# Side-chain substitutions in a minibinder for elongation factor Ts

The target is bacterial elongation factor Ts.

Target sequence: MQVSTEAIKALREQTSAGIMECKRALQETGGDLAAASSMLRERGYAIAKKKENRSVREGLVECYIHTGGRIGALVEVNCESDFAARTPAFKELAHDLAMQVVAACPRYVSAEDVPEGEEFADEDCLLLQPFIKDPGKTVEDVVTGTVAKVRENIKVRRFVRFALGLDGQDE

Starting binder sequence: SRRARRRRAERELARRINSGKLSAPRLRIMLEILLDGAPGSRRIVVRALKSKNEVVRREAREVLREAEQ

Structure prediction before any mutation:
């Protein structure tokens, strides 16, 4: 068991996994931070897959208004219980998604929301965008990571973006 | 598939910033939010100082200058 506190801290910062999960992942990968991070991410996707069809009736409506008050967004993010909705992890997710909508101006939540026959780029879909706070992750990675932490299905339902003097269209 | 999408997403973000298709106000907001992000996000702002696109260079300089204030 040759895992440094600094490696655990770094892995926690990257993945938001619990201390013991990070320690085990580092032990299993011989201290390789990148391998441990990848391992934890794939475990999060497995958890999310198992929960993907569960009904979501709780959640948060959260906002982000960028400095200066000229642009902002609202997002609705759903989860299974009000307990999960009140966790710091879920609140942080909702805030980060609102910030993402402001920064990257998606048109749709996911590729499945794109009308049939309409051509689109990955950047048009929120879940396919690089996460603005950490571009080595997609937004989907961040949502999946939160599912793994709160152990409940999470759905991003909808969003709206306002920009002062524009009709919400920039491109 | 997810690994490939992440690498493509990173390249697409850099391409979008340097494309000349984003307005100066839109670039400013994106760069401001990137600057507050993880080191990878901050590096994108720093690299924008050497963009071939003059508007991108200008907005990156302004964002970084204001952050030092």
């Amino acid at each position: 068991m040759q895992v440094s506190t600094e490696a655990i801290k770094a892995l926690r910062e990257q993945t938001s996994a619990g201390i013991m999960e990070c320690k085990r992942a580092l032990q299993e990968t011989g201290g390789d931070l990148a391998a441990a991070s990848s391992m934890l991410r794939e475990r999060g996707y497995a958890i999310a897959k198992k929960k993907e069809n569960r009904s979501v009736r709780e959640g948060l409506v959260e906002c982000y208004i960028h400095t200066g008050g000229r642009i902002g967004a609202l997002v609705e993010v759903n989860c299974e219980s009000d307990f999960a909705a009140r966790t710091p992890a879920f609140k942080e997710l909702a805030h980060d998604l609102a910030m993402q909508v402001v920064a990257a101006c998606p048109r749709y939540v996911s590729a499945e929301d794109v009308p049939e026959g309409e051509e689109f780029a990955d950047e048009d879909c929120l879940l396919l965008q690089p996460f603005i706070k950490d571009p080595g992750k997609t937004v989907e990675d961040v949502v999946t990571g939160t599912v793994a932490k709160v152990r409940e299905n999470i759905k991003v339902r909808r969003f709206v973006r306002f920009a002062l003097g524009l009709d919400g269209q920039d491109e | 598939s997810r690994r490939a999408r992440r690498r493509r997403a990173e390249r697409e973000l850099a391409r979008r910033i340097n494309s000349g298709k984003l307005s100066a106000p839109r670039l400013r907001i994106m760069l401001e939010i990137l600057l507050d992000g993880a080191p990878g996000s901050r590096r994108i702002v720093v690299r924008a100082l050497k963009s071939k696109n003059e508007v991108v260079r200008r907005e990156a300089r302004e964002v970084l200058r204001e952050a030092e204030q």

All structures and binding effects described here are computational predictions, and none comes from an experiment.

## The surface around target Pro135

The first mutant carries I44V, which reduces predicted binding relative to the starting design. Ile44, in binder helix 3, rests against the ring of target Pro135. Valine is also branched but has one carbon fewer, and the mutant cannot be placed reliably on the target. The extra reach of isoleucine may be needed to meet the proline. The starting design remains the current lead.

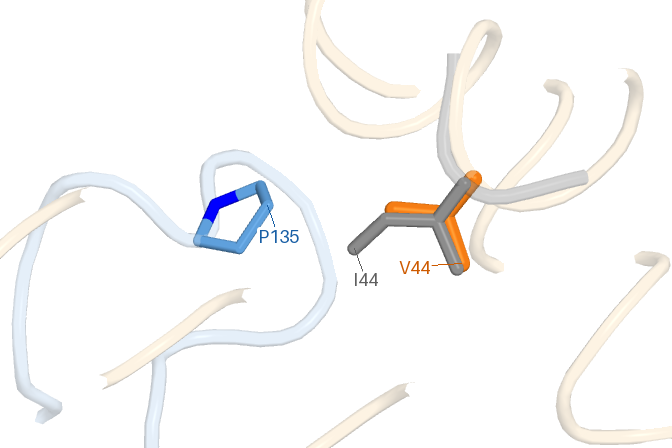
The I44V substitution beside target Pro135, with the old side chain in gray, the new one in orange and the target in blue. Only one of the repeated predictions is pictured each time, with dashes for its possible hydrogen bonds; only those that persist from model to model count as bonds in the text.

L13K is a probable impairment to binding. Leu13, in binder helix 1, lies against target Pro130, Ile132 and Pro135, whereas the lysine mutant has no dependable modelled position. A likely reason is that this nonpolar patch cannot compensate a charged amino group for the water it loses. Leucine stays.

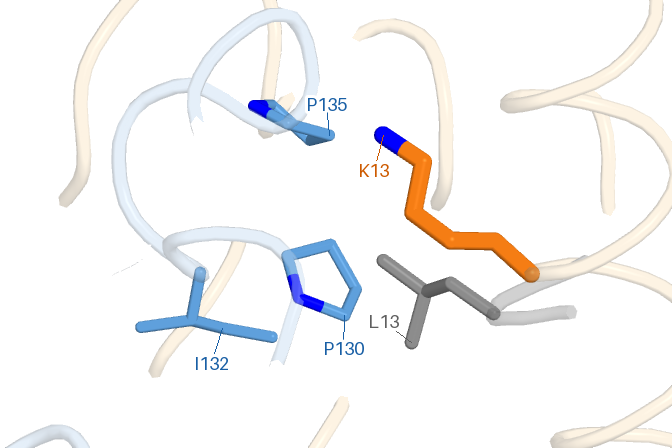
L13K near target Pro130, Ile132 and Pro135, with the mutant laid onto the earlier design's pose.

## Arginines of binder helices 1 and 2

R2I appears to have no effect on predicted binding. Near the start of binder helix 1, Arg2 forms a salt bridge with target Glu42 and leans on Tyr45, while isoleucine only grazes target Ser38. Binder Arg6 also loses its salt bridge to target Asp141, and binder Arg5 replaces it beside the like-charged target Arg41. Contacts at this tip seem dispensable, but the substitution offers no advantage and is not kept.

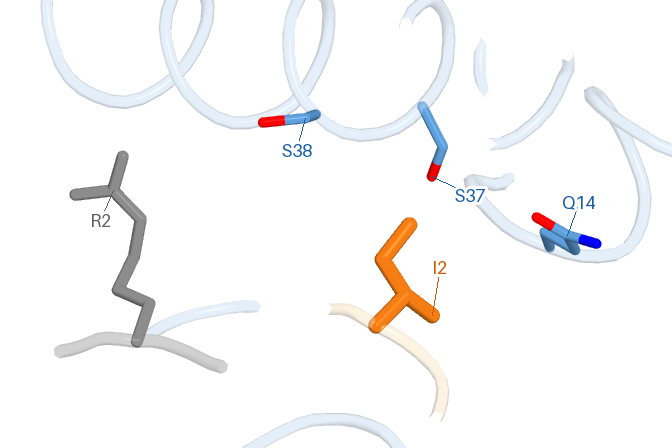
R2I near target Gln14, Ser37 and Ser38, with the old binder laid onto the new pose.

Under R26Y, predicted affinity goes down. Arg26, in binder helix 2, hydrogen-bonds to the backbone of target Ala103 and Ala104, touches Cys105 and pairs with Asp170, although it also sits near the positive charge of target Arg161. The tyrosine mutant yields no trustworthy complex, perhaps because a broad, rigid ring fits poorly where a flexible chain lay. The current lead is unchanged.

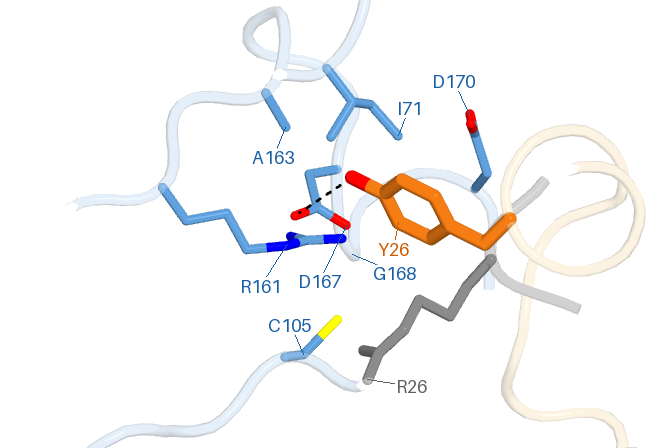
R26Y among target residues including Ile71, Cys105, Arg161 and Asp170.

R16H in the binder is expected to lower affinity. From helix 1, Arg16 donates a hydrogen bond to the backbone of target Ala104 and lies alongside target Glu123. With histidine, the binder's placement becomes uncertain. Shorter and mostly uncharged, histidine probably can neither reach that backbone nor complement the acid.

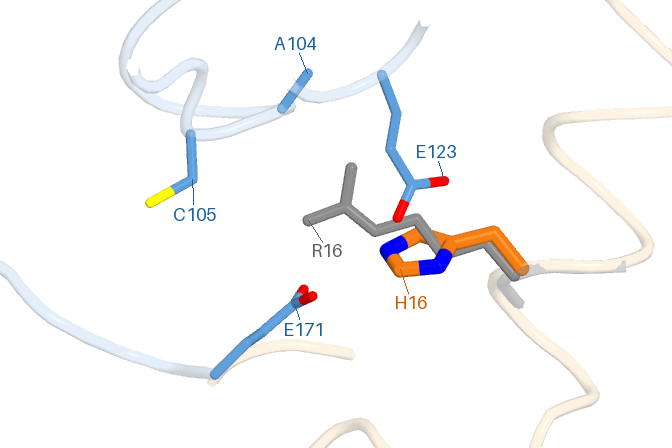
R16H near target Ala104, Cys105, Glu123 and Glu171, with the mutant laid onto the earlier design's pose.

The R16L mutant likewise reduces computed binding and has no well-defined bound arrangement. Leucine could imitate the hydrocarbon stem of arginine, but its side chain cannot donate a hydrogen bond to target Ala104. Together, the two substitutions suggest that the long reach and charged tip of binder Arg16 matter, and it is retained.

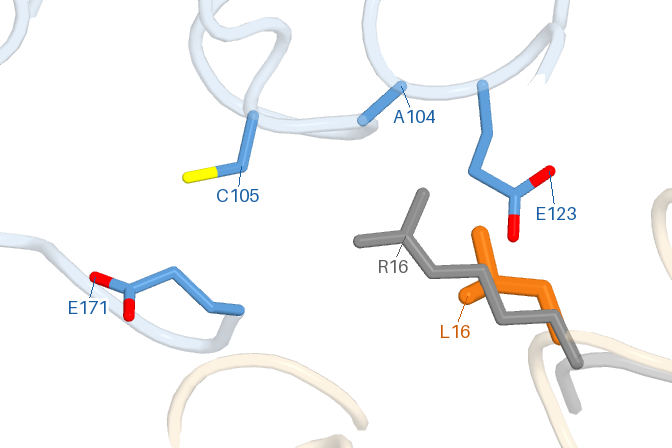
R16L near target Ala104, Cys105, Glu123 and Glu171.

## The target loop from Ile132 to Pro135

For L34F, the prediction is a probable impairment. Leu34, in binder helix 2, makes a hydrophobic contact with target Ile132. Phenylalanine is also nonpolar, yet the mutant does not settle convincingly on the target. Its larger, flat ring may be the wrong shape for the space, and the current lead keeps leucine.

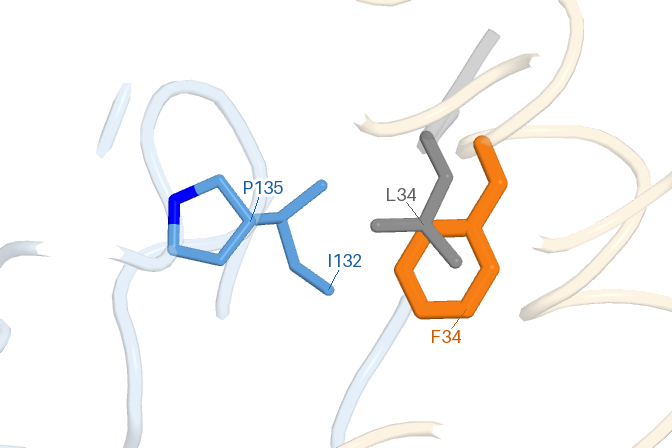
L34F beside target Ile132 and Pro135.

S41W appears to impair modelled binding. Ser41, in binder helix 3, hydrogen-bonds to the backbone of target Ile132, Lys133 and Asp134 and touches Pro135. No reliable complex emerges with tryptophan, which removes the hydroxyl and probably crowds a site that lies very close to the target's main chain. Serine stays.

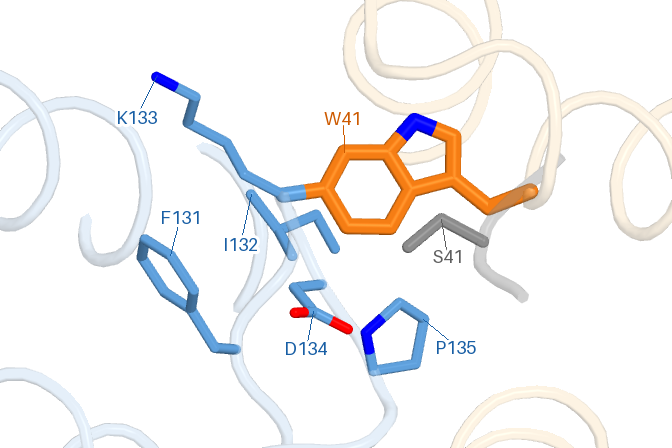
S41W beside the target stretch from Phe131 to Pro135.

Under G40A, predicted affinity goes up. Gly40, in binder helix 3, scarcely reaches target Pro135, whereas the methyl group of alanine sits against it. Alanine also favors a helix more than glycine does, so both packing and backbone stability may contribute. The gain comes even though binder Arg26 loses its salt bridge to target Asp170 and binder Ser41 loses its packing against the proline. The G40A mutant becomes the current lead.

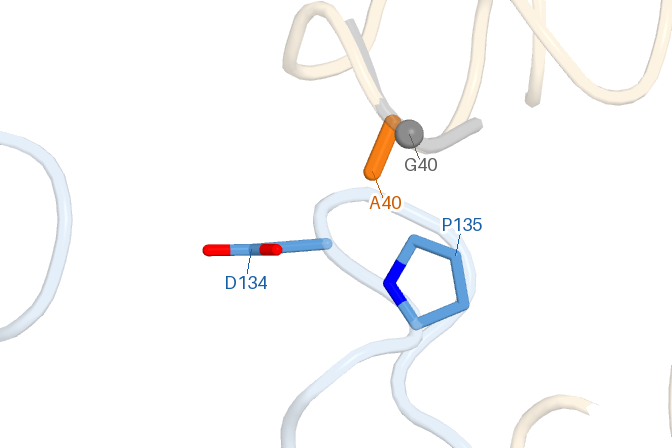
G40A beside target Asp134 and Pro135.

## Binder helix 2 and the loop after it

P25E is expected to leave affinity intact. Pro25, in binder helix 2, has no consistent contact with the target, while glutamate forms a salt bridge with target Arg70. An exposed ion pair often gains little over the hydration of its separate charges, which may be the case here. The substitution is not carried forward.

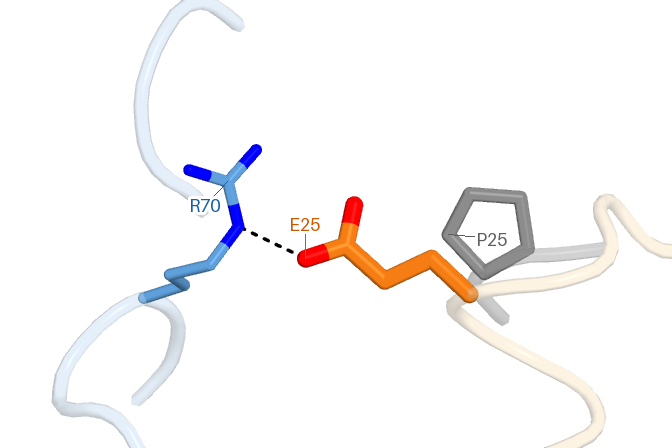
P25E beside target Arg70.

Relative to the current lead, A38G improves predicted binding. Binder Ala38, in the loop between helices 2 and 3, makes a main-chain hydrogen bond with target Lys133 and touches Asp134. Glycine keeps the bond and gives up the Asp134 contact, while packing against target Pro135 shifts from binder Ala40 to Ser41. These contacts do not readily explain the gain, though glycine may let the loop turn with less strain. A38G joins G40A in the current lead.

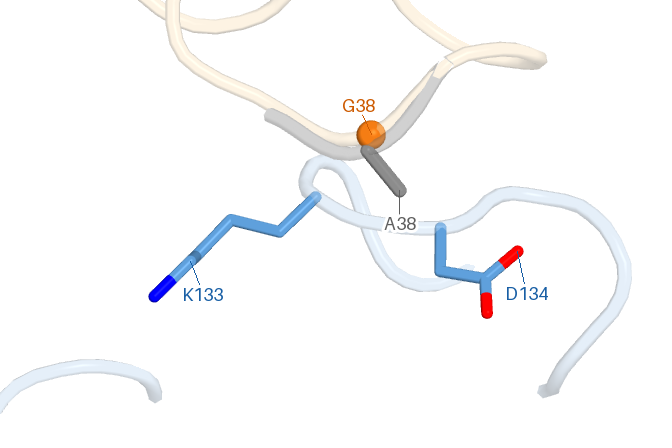
A38G beside target Lys133 and Asp134.

I29H is a probable impairment to binding. Ile29, in binder helix 2, lies against target His66 and Ile71. Histidine reaches the same residues, but nearby binder Arg26 loses its hydrogen bond to the backbone of target Ala103. Keeping the same neighbors need not preserve the fit, and a polar ring probably suits this patch less well than an aliphatic chain does. Isoleucine is retained.

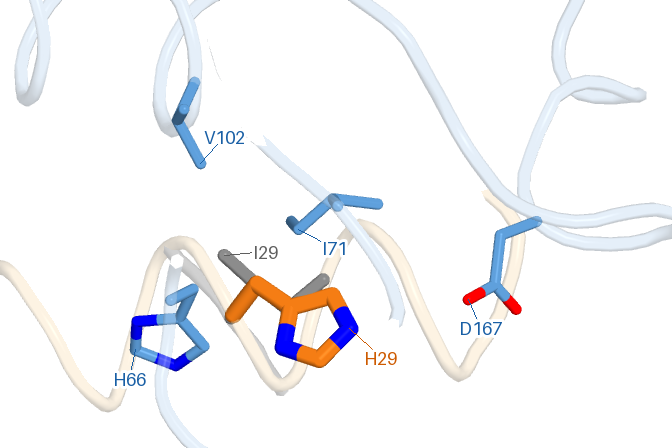
I29H among target His66, Ile71, Val102 and Asp167.

L34F, now made alongside G40A and A38G, appears to impair predicted binding severely. Binder Leu34 still meets target Ile132 in the current lead, and phenylalanine again leaves the binder without a credible placement. The nearby substitutions have evidently not made the ring acceptable, which strengthens the inference that shape matters here. The mutant is set aside.

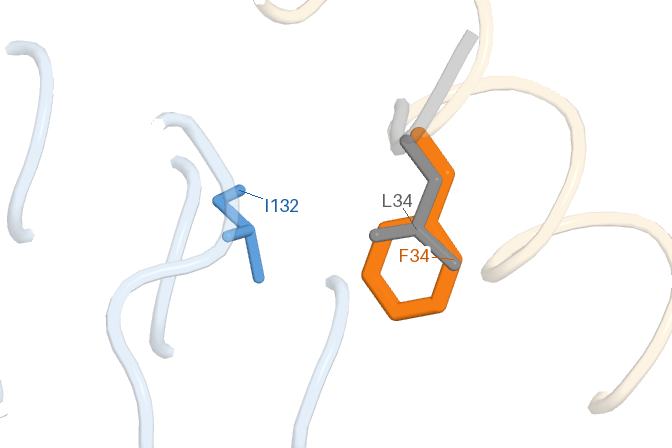
L34F beside target Ile132.

## The surface around target Ala104

Under R16L, made this time in the updated lead, computed affinity again goes down. Binder Arg16 touches target Ala104 and Glu123 and hydrogen-bonds to the Ala104 backbone, while leucine only brushes Glu123. Binder Glu12 no longer sits close to that like-charged residue, but any relief seems too small to offset the lost contacts. Arginine stays.

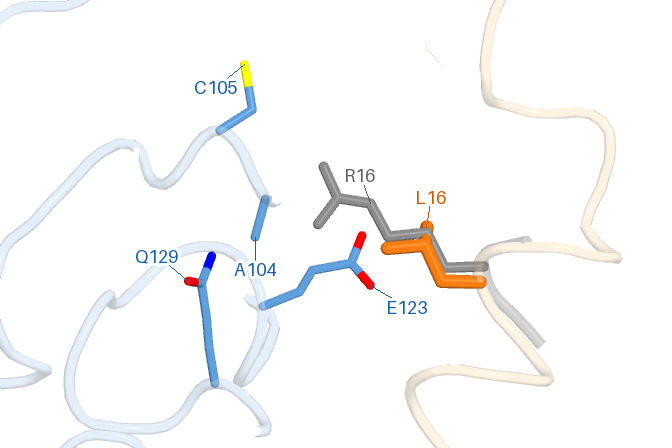
R16L near target Ala104, Cys105, Glu123 and Gln129.

R26E is expected to leave affinity about where it is, despite reversing a charge. In the current lead, binder Arg26 bonds to the backbone of target Ala103 and touches Cys105, close to target Arg161. Glutamate makes no lasting contact. Elsewhere, binder Arg8 loses its salt bridge to target Asp122, and binder Glu12 moves clear of target Glu123. Lost attractions and relieved repulsions may cancel. Since arginine is replaceable here, the R26Y result may reflect the ring itself or the earlier background. The current lead is unchanged.

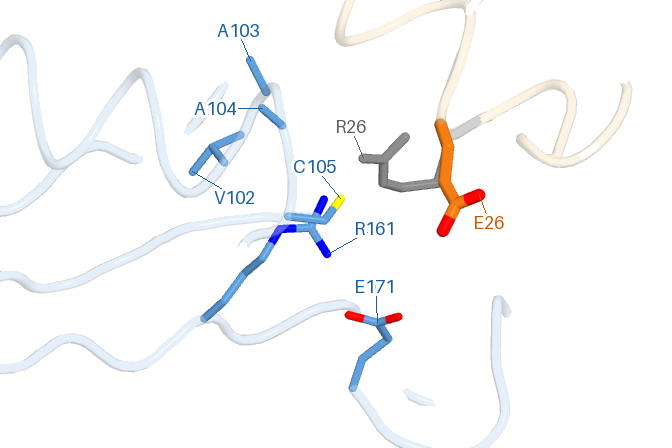
R26E among target residues including Ala103, Ala104, Cys105 and Arg161.

The R16M mutant reduces predicted binding. Long and flexible, methionine preserves the contacts with target Ala104 and Glu123, and binder Arg26 gains one with target Glu171. What is missing is the positive charge and the hydrogen bond to the Ala104 backbone. Taken with histidine and leucine, this implies that packing alone cannot replace the guanidinium group, and binder Arg16 is kept.

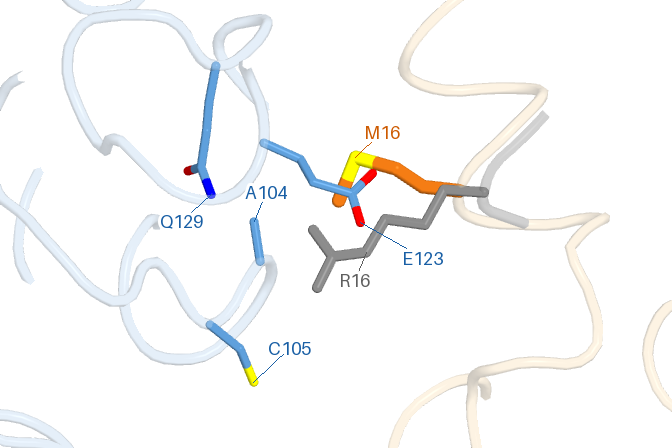
R16M near target Ala104, Cys105, Glu123 and Gln129.

## The target loops at Pro130 and His66

A9I is a probable improvement, and a large one. Ala9, in binder helix 1, touches only target Pro130, whereas isoleucine also extends to target Gly136, Lys137 and Thr138. The branched chain seems to fill space that alanine leaves empty.

The neighboring arginines rearrange as well. Binder Arg5 gains a salt bridge with target Asp141. Binder Arg6 gives up its packing against Asp141 and its proximity to the like-charged target Arg41, pairing instead with target Asp134 and touching Gly136. Binder Arg2 loses contact with target Tyr45. Better packing and better charge pairing may both contribute, and A9I is carried into the current lead.

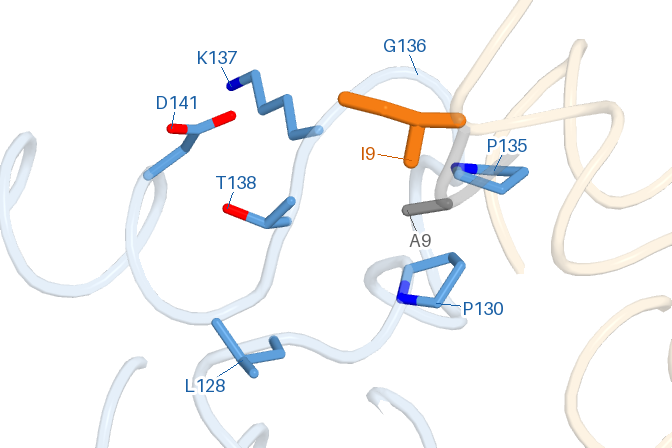
A9I among target residues including Pro130, Gly136, Lys137 and Thr138.

E32S appears to make no difference to predicted binding. Glu32, in binder helix 2, hydrogen-bonds to target His66, which the shorter serine hardly reaches. The bond seems to add little, perhaps because water can take its place. The current lead keeps glutamate.

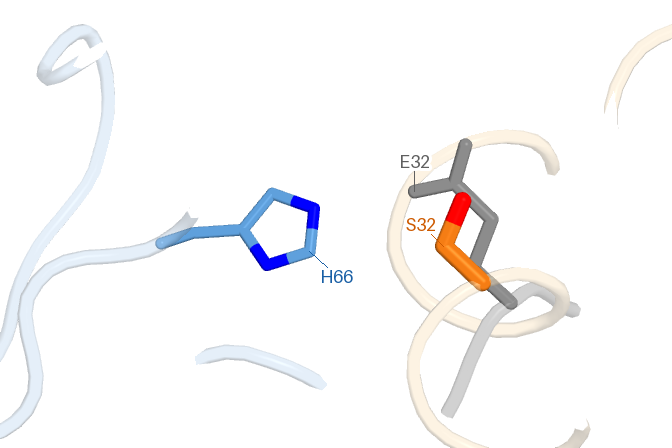
E32S beside target His66.

## The interface as a whole

The best design combines A9I, A38G and G40A. It is predicted to bind far better than the starting design, and its interface is modelled with confidence.

Final binder sequence: SRRARRRRIERELARRINSGKLSAPRLRIMLEILLDGGPASRRIVVRALKSKNEVVRREAREVLREAEQ

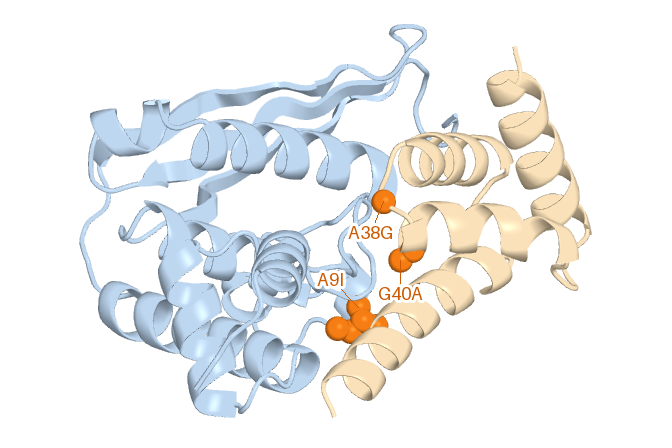
The final complex, with the target in pale blue, the binder in pale orange and the side chains that differ from the start as orange spheres.

The predictions favor a binder that surrounds the target loop from Pro130 to Thr138 with well-fitted aliphatic side chains: Ile9, Leu13, Leu34 and Ile44. Where the binder comes close to that loop's backbone, they favor small residues, with Gly38 in the turn, Ala40 against target Pro135 and Ser41 supplying hydrogen bonds. On the adjoining surface, binder Arg16 provides a long, charged donor to target Ala104 and, in the final model, a salt bridge to Glu123. Binder Ile29 covers target His66 and Ile71, while binder Ile33, which is not varied, lies among target Met99, Val102, Ala103 and Ile132.

Binder positions 2, 25, 26 and 32 each tolerate a substitution that adds or removes polar contacts, so those contacts seem secondary. The predictions disfavor an aromatic ring at binder position 26, 41 or especially 34, a charged or polar residue at 13 or 29, a shorter side chain at 44, and the loss of arginine at 16.